# Designing a minibinder against a Streptomyces SUKH-3 domain protein

This site on a SUKH-3 domain protein from Streptomyces poses a problem of mixed chemistry. It is built mostly from loops, where aromatic rings lie among charged side chains and exposed backbone. A binder has to cover the rings while leaving the polar groups a partner or access to water.

Target sequence: MTPEEVAAAATAAGWHPGRDIGDQVAALTRVVTEKYEEEGFPLEPLPTAVDFLREYGQLRLDKPGDPPDAAVFVPHWIYEESGEDVAELAANLATRVFPVGYDTFDRSMILIDETGRFFLLHHTGPYFVGSNTYEAISCLLRGPLEEAGNYFV

Starting binder, 63 residues: LSLSELEEGGEGEFNAEEQRVIRLFRRFRRETGSTDPEAFLAANPEIDDPELQRFVRRMATPR

Co-folded model of the target and the binder:
Amino acid sequence: MTPEEVAAAATAAGWHPGRDIGDQVAALTRVVTEKYEEEGFPLEPLPTAVDFLREYGQLRLDKPGDPPDAAVFVPHWIYEESGEDVAELAANLATRVFPVGYDTFDRSMILIDETGRFFLLHHTGPYFVGSNTYEAISCLLRGPLEEAGNYFV
Amino acid sequence: LSLSELEEGGEGEFNAEEQRVIRLFRRFRRETGSTDPEAFLAANPEIDDPELQRFVRRMATPR
Repeated sequence: MTPEEVAAAATAAGWHPGRDIGDQVAALTRVVTEKYEEEGFPLEPLPTAVDFLREYGQLRLDKPGDPPDAAVFVPHWIYEESGEDVAELAANLATRVFPVGYDTFDRSMILIDETGRFFLLHHTGPYFVGSNTYEAISCLLRGPLEEAGNYFV
Repeated sequence: LSLSELEEGGEGEFNAEEQRVIRLFRRFRRETGSTDPEAFLAANPEIDDPELQRFVRRMATPR
């Protein structure tokens, strides 16, 4: 997608330049941090995750087509014991990661790392979706996916 | 989309049955190395609801 197409998709979902949901980010991240504390895989919000969620948090970006799909930028643990799978991804990448959303088609988890790279933790394995927000939205809405193993250390 | 809408099952994505199926599928992958939905369903015959079986086939194909 072009930068203009990505901006149009985000705008259709309620994004605007300078968008900042402020203190609502803490409530969004708490869903995951409380769950993973309980699971024994404690996870702290990253500055990159907080910055992303201030601008894009709570948005639903619809993917045109059939069947319907969307990227939802609300952090969620998705399924019981997912904290171990997130920890494994972080270990393989040799970086910290934090959940920032999910897709609606199959409930795959969207994560950001310490440097602003985005990953999709799909049920068939982890995928890389972009080095920044623009690339990640372009990939989430239009594909194709790249295996995250190409980025393992 | 607010946390309230998510908790109220906005798109139905967080249905307890689907969450259980996701966990079982990921365990199947870890234990067998396979992501074949038909092999998973054969190993889990109690998953006999056609809607859950469609969900399994959906989540076995990355988009």

All structures and effects described here come from computer modelling, and none has been confirmed by experiment. Each mutant is made from the best design so far and compared with it.

In the starting model, binder helix 2 lies against target Y79 and H123 and reaches the acidic D85. Helix 4 and the C-terminal tail meet target F105, D106, H122 and Y127.

## The chain ends and helix 2

The first mutant combines L1K and L3T, and it ranks about level with the start. Binder L1 makes a backbone hydrogen bond with target Q58, while L3 rests on target A27, L28 and V31. Neither polar replacement keeps a steady contact, which suggests that this hydrophobic attachment at the N-terminus contributes little.

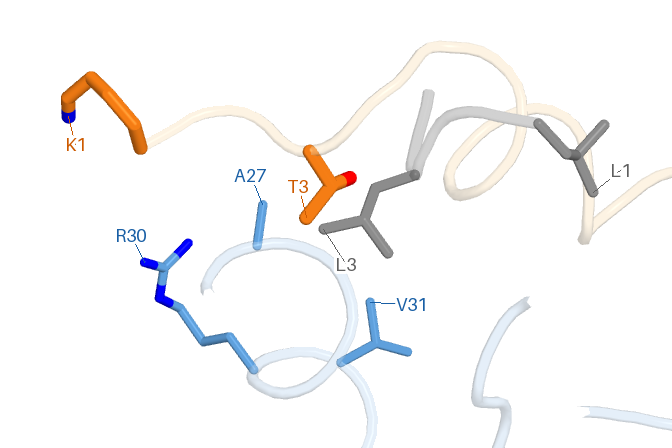
L1K and L3T near target A27, R30 and V31, with the old binder laid onto the new pose, old side chains in gray, new ones in orange and target residues in blue. These views use one predicted model apiece and draw its polar contacts as dashes; the discussion ignores those that don't recur across predictions.

R26Y together with M59Q is expected to hurt. Binder R26 forms a salt bridge with target D85 and hydrogen bonds to Y79, H123 and the backbone of L121 and H122, while binder M59 lies against H123. The model cannot place the mutant with confidence, so its contacts are unknown. Tyrosine lacks arginine's charge and multiple donors, a plausible cause, but the glutamine may share the blame.

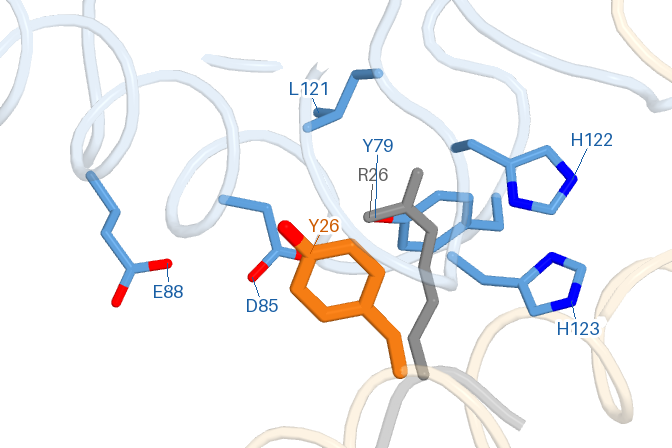
R26Y with target Y79, D85, E88, L121, H122 and H123.

With T35A and R63K, the ranking hardly moves. The alanine gives up the threonine's contact with target T124. Binder R63 pairs with target D69 but also sits near the like charge of target K63. The new lysine pairs with target D103 instead, lies along L120, H122, Y127 and L145, and hydrogen bonds to Y127 through its backbone. Binder P62 leaves H122 and Y127, so the tail seems to trade one arrangement for a comparable one.

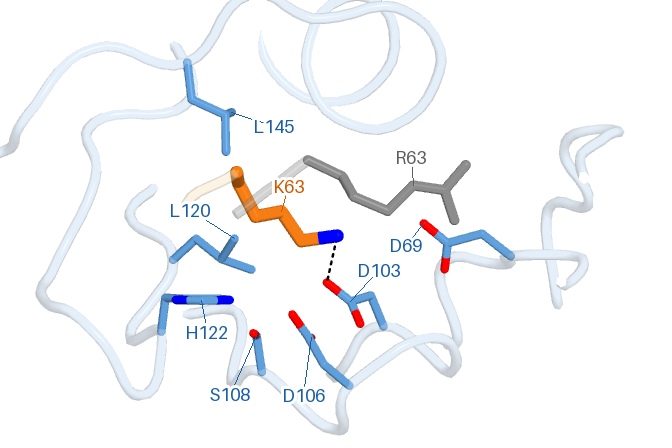
R63K with target D69, D103, D106, S108, L120, H122 and L145.

R29Q makes no real difference to predicted binding. Binder R29 donates a hydrogen bond to the backbone of target H123 and leans on T124, whereas the shorter glutamine holds neither. Binder R26 picks up a bond to that backbone, which may compensate.

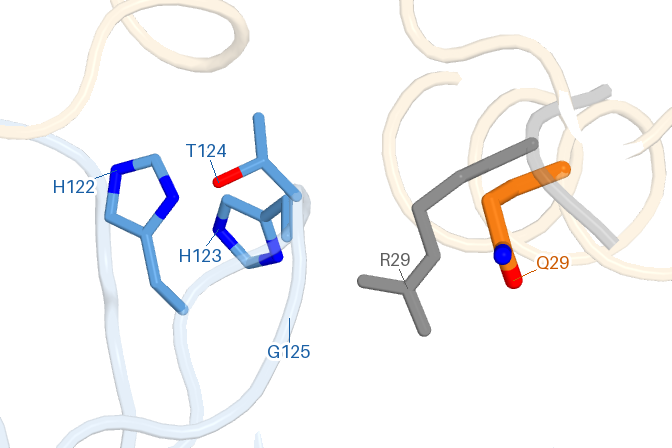
R29Q beside target H122, H123, T124 and G125.

## Helix 4 and the loops around target F105 and H123

Swapping in T35V and R58N leaves the mutant about as likely to bind, by the model. Valine, similar in shape to threonine, keeps the contact with target T124. Asparagine still touches target F105, but loses the arginine's hydrogen bond to that residue's backbone and its closeness to the positive target R107. A lost bond and a relieved repulsion could offset each other.

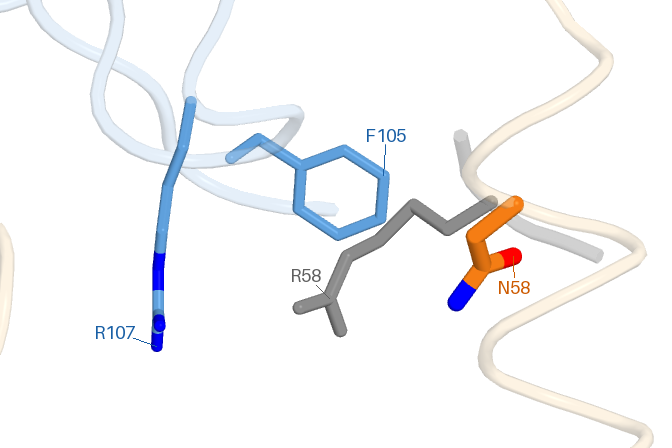
R58N with target F105 and R107.

The pair M59Y and P62L also ranks much the same. Tyrosine takes over methionine's place against target H123, and leucine adds target L145 to the proline's partners, H122 and Y127. The binder shifts, gaining contacts with target Y79 and E80 while losing some with L28, V74 and R107. Larger side chains fit here, apparently without net benefit.

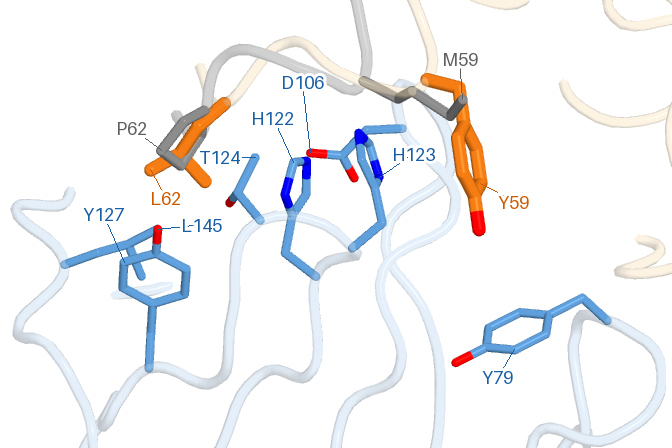
M59Y and P62L with target Y79, D106, H122, H123, T124, Y127 and L145.

L1F with R58M is predicted to be neutral. The phenylalanine finds no lasting partner, and the backbone bond to target Q58 disappears. Methionine stays against target F105 without the arginine's hydrogen bond or charge. As with asparagine, an uncharged side chain appears sufficient at binder position 58.

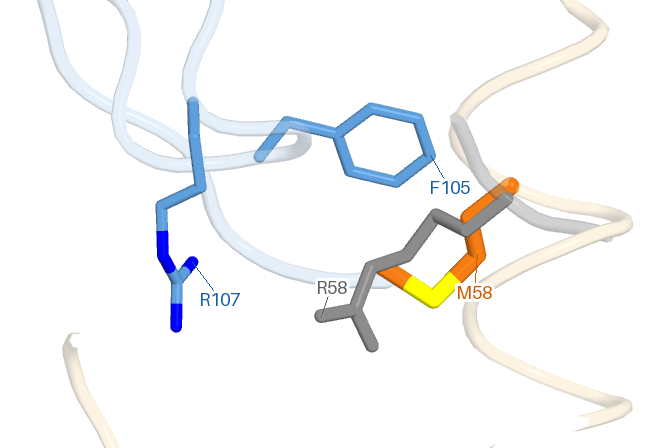
R58M with target F105 and R107.

## Charged and polar edges of the site

R30K is predicted to stabilize the complex, and this mutant becomes the best design so far. Binder R30 forms salt bridges with target D85 and E88, while the lysine only grazes D85. Binder R58 also no longer sits near target R107. The swap keeps a positive charge facing an acidic patch, but the thinner local contacts do not explain the gain.

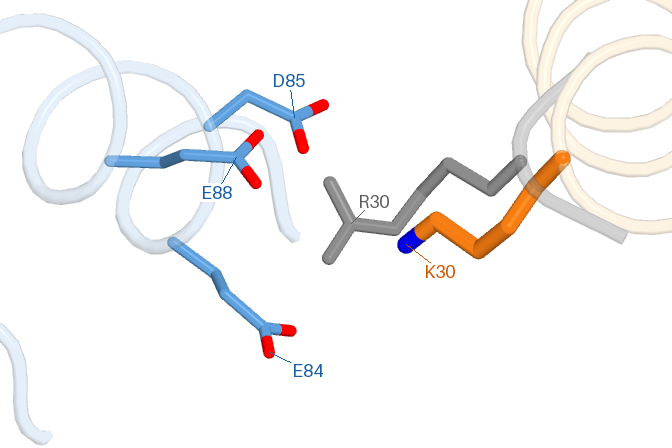
R30K facing target E84, D85 and E88.

On that background, R58E ranks lower. Glutamate still touches target F105 but lacks the arginine's bond to its backbone. The mutants with asparagine or methionine lose that bond without penalty, so the likelier cause is the negative charge, brought close to target D106.

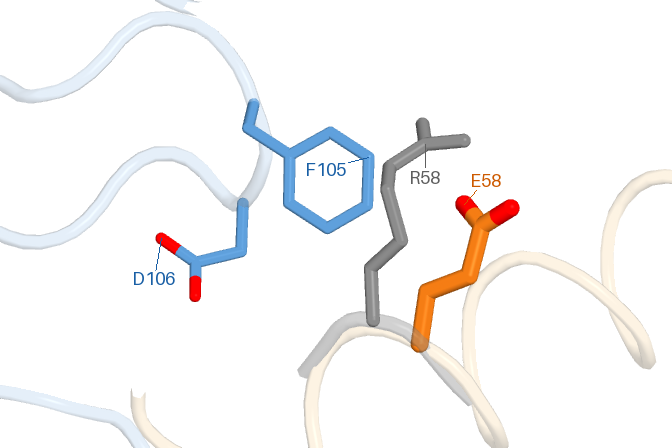
R58E with target F105 and D106.

F25E plus A60S is predicted to destabilize the complex. Binder F25 lies against the ring of target H123, and the glutamate stays there and adds a hydrogen bond. Position 60 only brushes the target, whether as alanine or serine. The binder shifts, with its F14 leaving target H76 and Y102 for Y79. A hydrogen bond may be poor payment for removing an aromatic ring and partly burying a charge, although the two swaps are not separated.

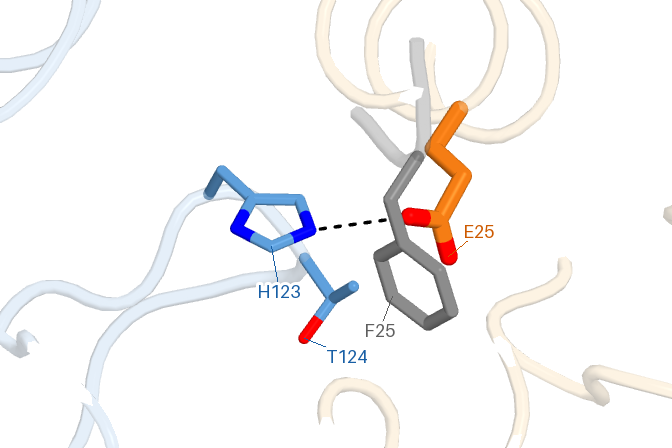
F25E with target H123 and T124.

A mutant carrying L3F and E13H is less likely to bind, by the model. Binder L3 has no steady partner at this stage, and the phenylalanine reaches target H76. Histidine retains the backbone hydrogen bond that binder E13 makes to target R107, but loses its hydrogen bond and packing with Y102. That loss, or the removal of an acid near R107, may outweigh the new aromatic contact.

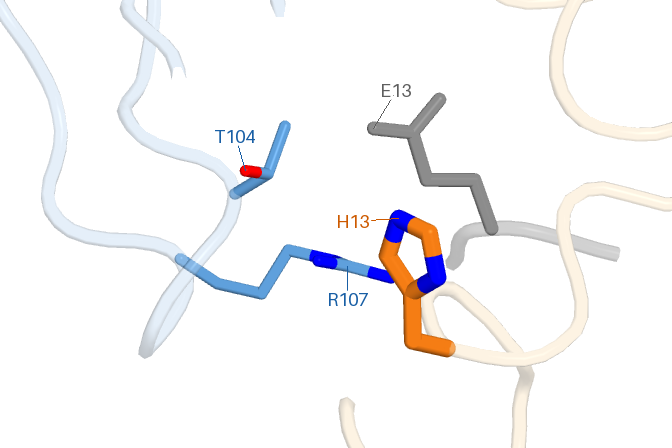
E13H near target T104 and R107, with the old binder laid onto the new pose.

L6E and R23E together are expected to help, and both are carried forward. Position 6 gives up its hydrophobic contact with target V74. Binder R23 touches target Y79 and E80 and pairs with E81, whereas the glutamate stays against E80 and hydrogen bonds to its backbone. Binder R26 gains a salt bridge with target E84 but drops its hydrogen bonds to Y79, H122 and H123. An acid beside acidic target residues is a surprising fit, and the contacts neither explain the gain nor show which swap supplies it.

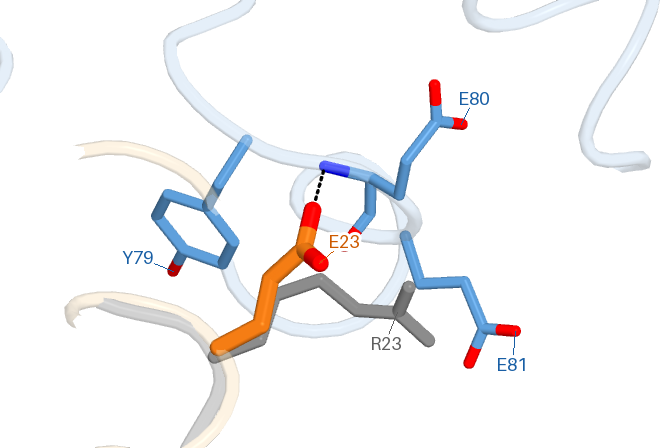
R23E with target Y79, E80 and E81.

## Nonpolar contacts along the binder

The combination of E7M and E18W ranks worse. Position 7 has no steady target contact before or after, and the tryptophan loses the faint contact of binder E18 with target R107. The interface offers little explanation, though two hydrophobic side chains without target partners may be a liability.

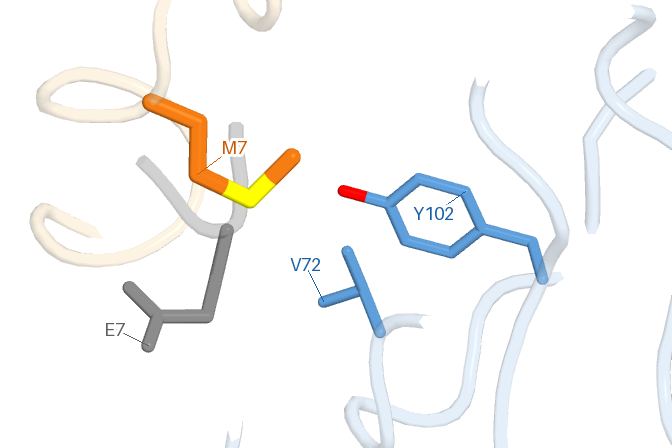
E7M near target V72 and Y102, with the old binder laid onto the new pose.

R63M is expected to hurt. The arginine pairs with target D69 and touches F105, despite the nearby target K63. Methionine settles on target L140 and L145 instead. Since the earlier lysine keeps a salt bridge and its mutant holds level, a positive charge seems more useful here than hydrophobic contact alone.

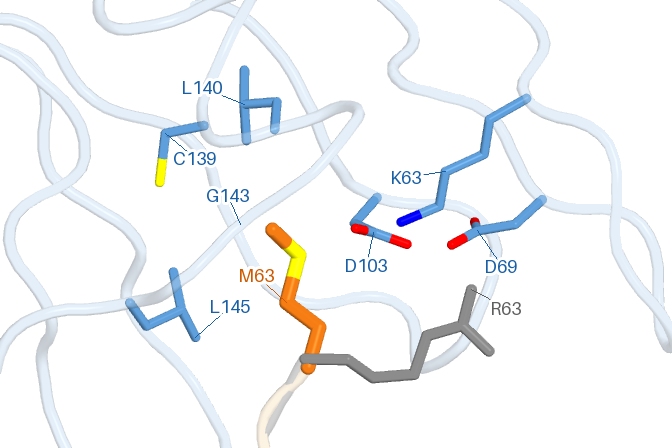
R63M with target K63, D69, D103, C139, L140, G143 and L145.

Introducing the prolines E7P and I22P gives a mutant that ranks lower. Binder P7 gains contacts with target H76 and Y102, and P22 keeps the isoleucine's partners, Y79 and H123. The N-terminal region also makes new polar bonds, so the contacts alone do not account for the decline. Proline cannot donate a backbone hydrogen bond and may strain helix 2, though position 7 could contribute too.

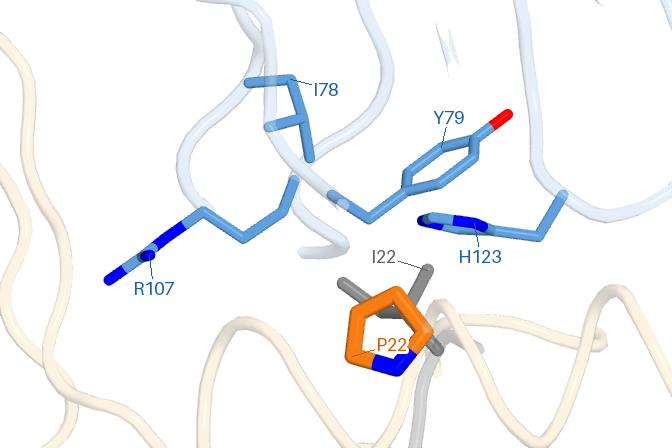
I22P with target I78, Y79, R107 and H123.

L3F paired with I22L ranks higher and becomes the best design so far. Binder L3, here resting on target A27 and L28, gives way to a phenylalanine with no steady contact. L22 keeps target H123 but leaves Y79. As the binder shifts, its F14 meets target D106, F25 meets T124, and R26 regains a hydrogen bond to H123 while losing its salt bridges to E84 and D85. Leucine suits a helix better than isoleucine and may improve the fit around H123. L3F also appears in a lower-ranking mutant, but neither swap is tested alone.

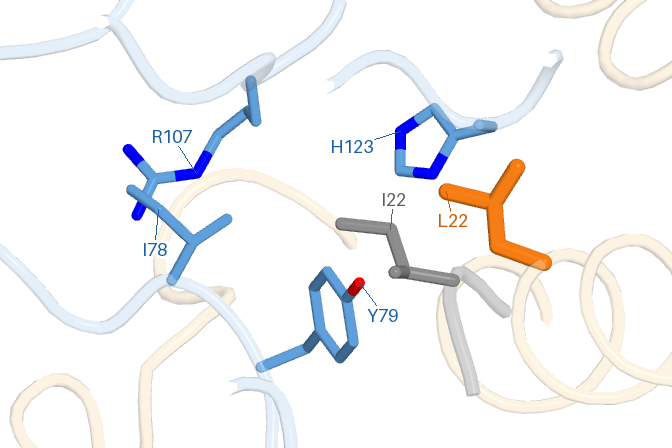
I22L with target I78, Y79, R107 and H123.

E11F leaves predicted binding essentially unchanged and is not kept. Binder E11 touches target Y79 and makes a backbone-to-backbone hydrogen bond with I78. Phenylalanine instead lies against target H76 and R107, bonding to R107 through its backbone. This flexible loop seems to have alternative resting places of similar value.

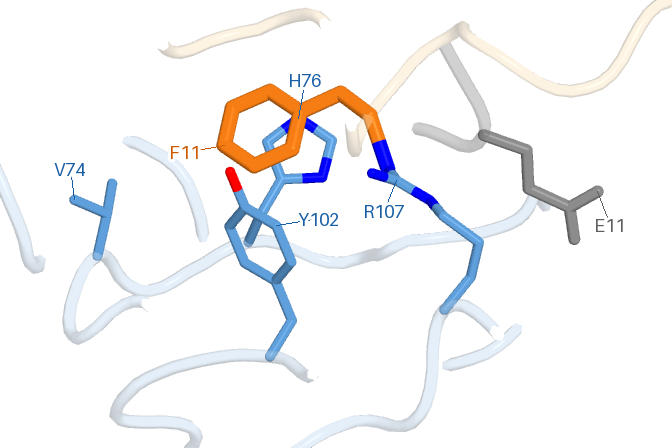
E11F near target V74, H76, Y102 and R107, with the old binder laid onto the new pose.

## What this target wants from a binder

The best design overall carries L3F, L6E, I22L, R23E and R30K. It ranks far better than the start, and its interface is predicted with confidence.

Final sequence: LSFSEEEEGGEGEFNAEEQRVLELFRRFRKETGSTDPEAFLAANPEIDDPELQRFVRRMATPR

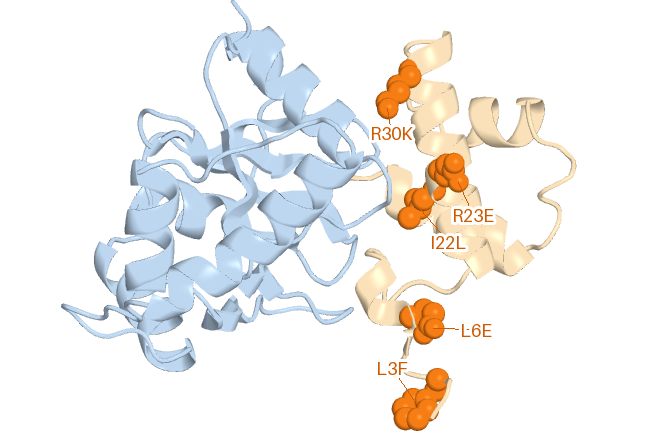
The final complex, with the target in pale blue, the binder in pale orange and side chains that differ from the start as orange spheres.

The predictions favor an intact helix 2 set against target H123 and T124. Binder positions 22 and 25 suit nonpolar side chains, here leucine and phenylalanine. Arginine at 26 covers target Y79 and hydrogen bonds to H123, and lysine at 30, the only single swap to improve the ranking, pairs with target D85 in the final model. Binder R29 also bonds to this target loop, but glutamine serves about as well.

On either side, binder F14 lies on target D106 and R107, M59 on F105 and D106, and P62 on H122, Y127 and L145. The models prefer a positive side chain at binder position 63 and accept a positive or neutral one at 58. Positions 1, 11 and 35 appear tolerant.

The clearest things to avoid, by these predictions, are an acid at binder position 58 and a hydrophobic replacement for the charge at 63. Paired swaps also argue, less firmly, against an acid at 25, proline in helix 2, and replacing E13, E18 or R26.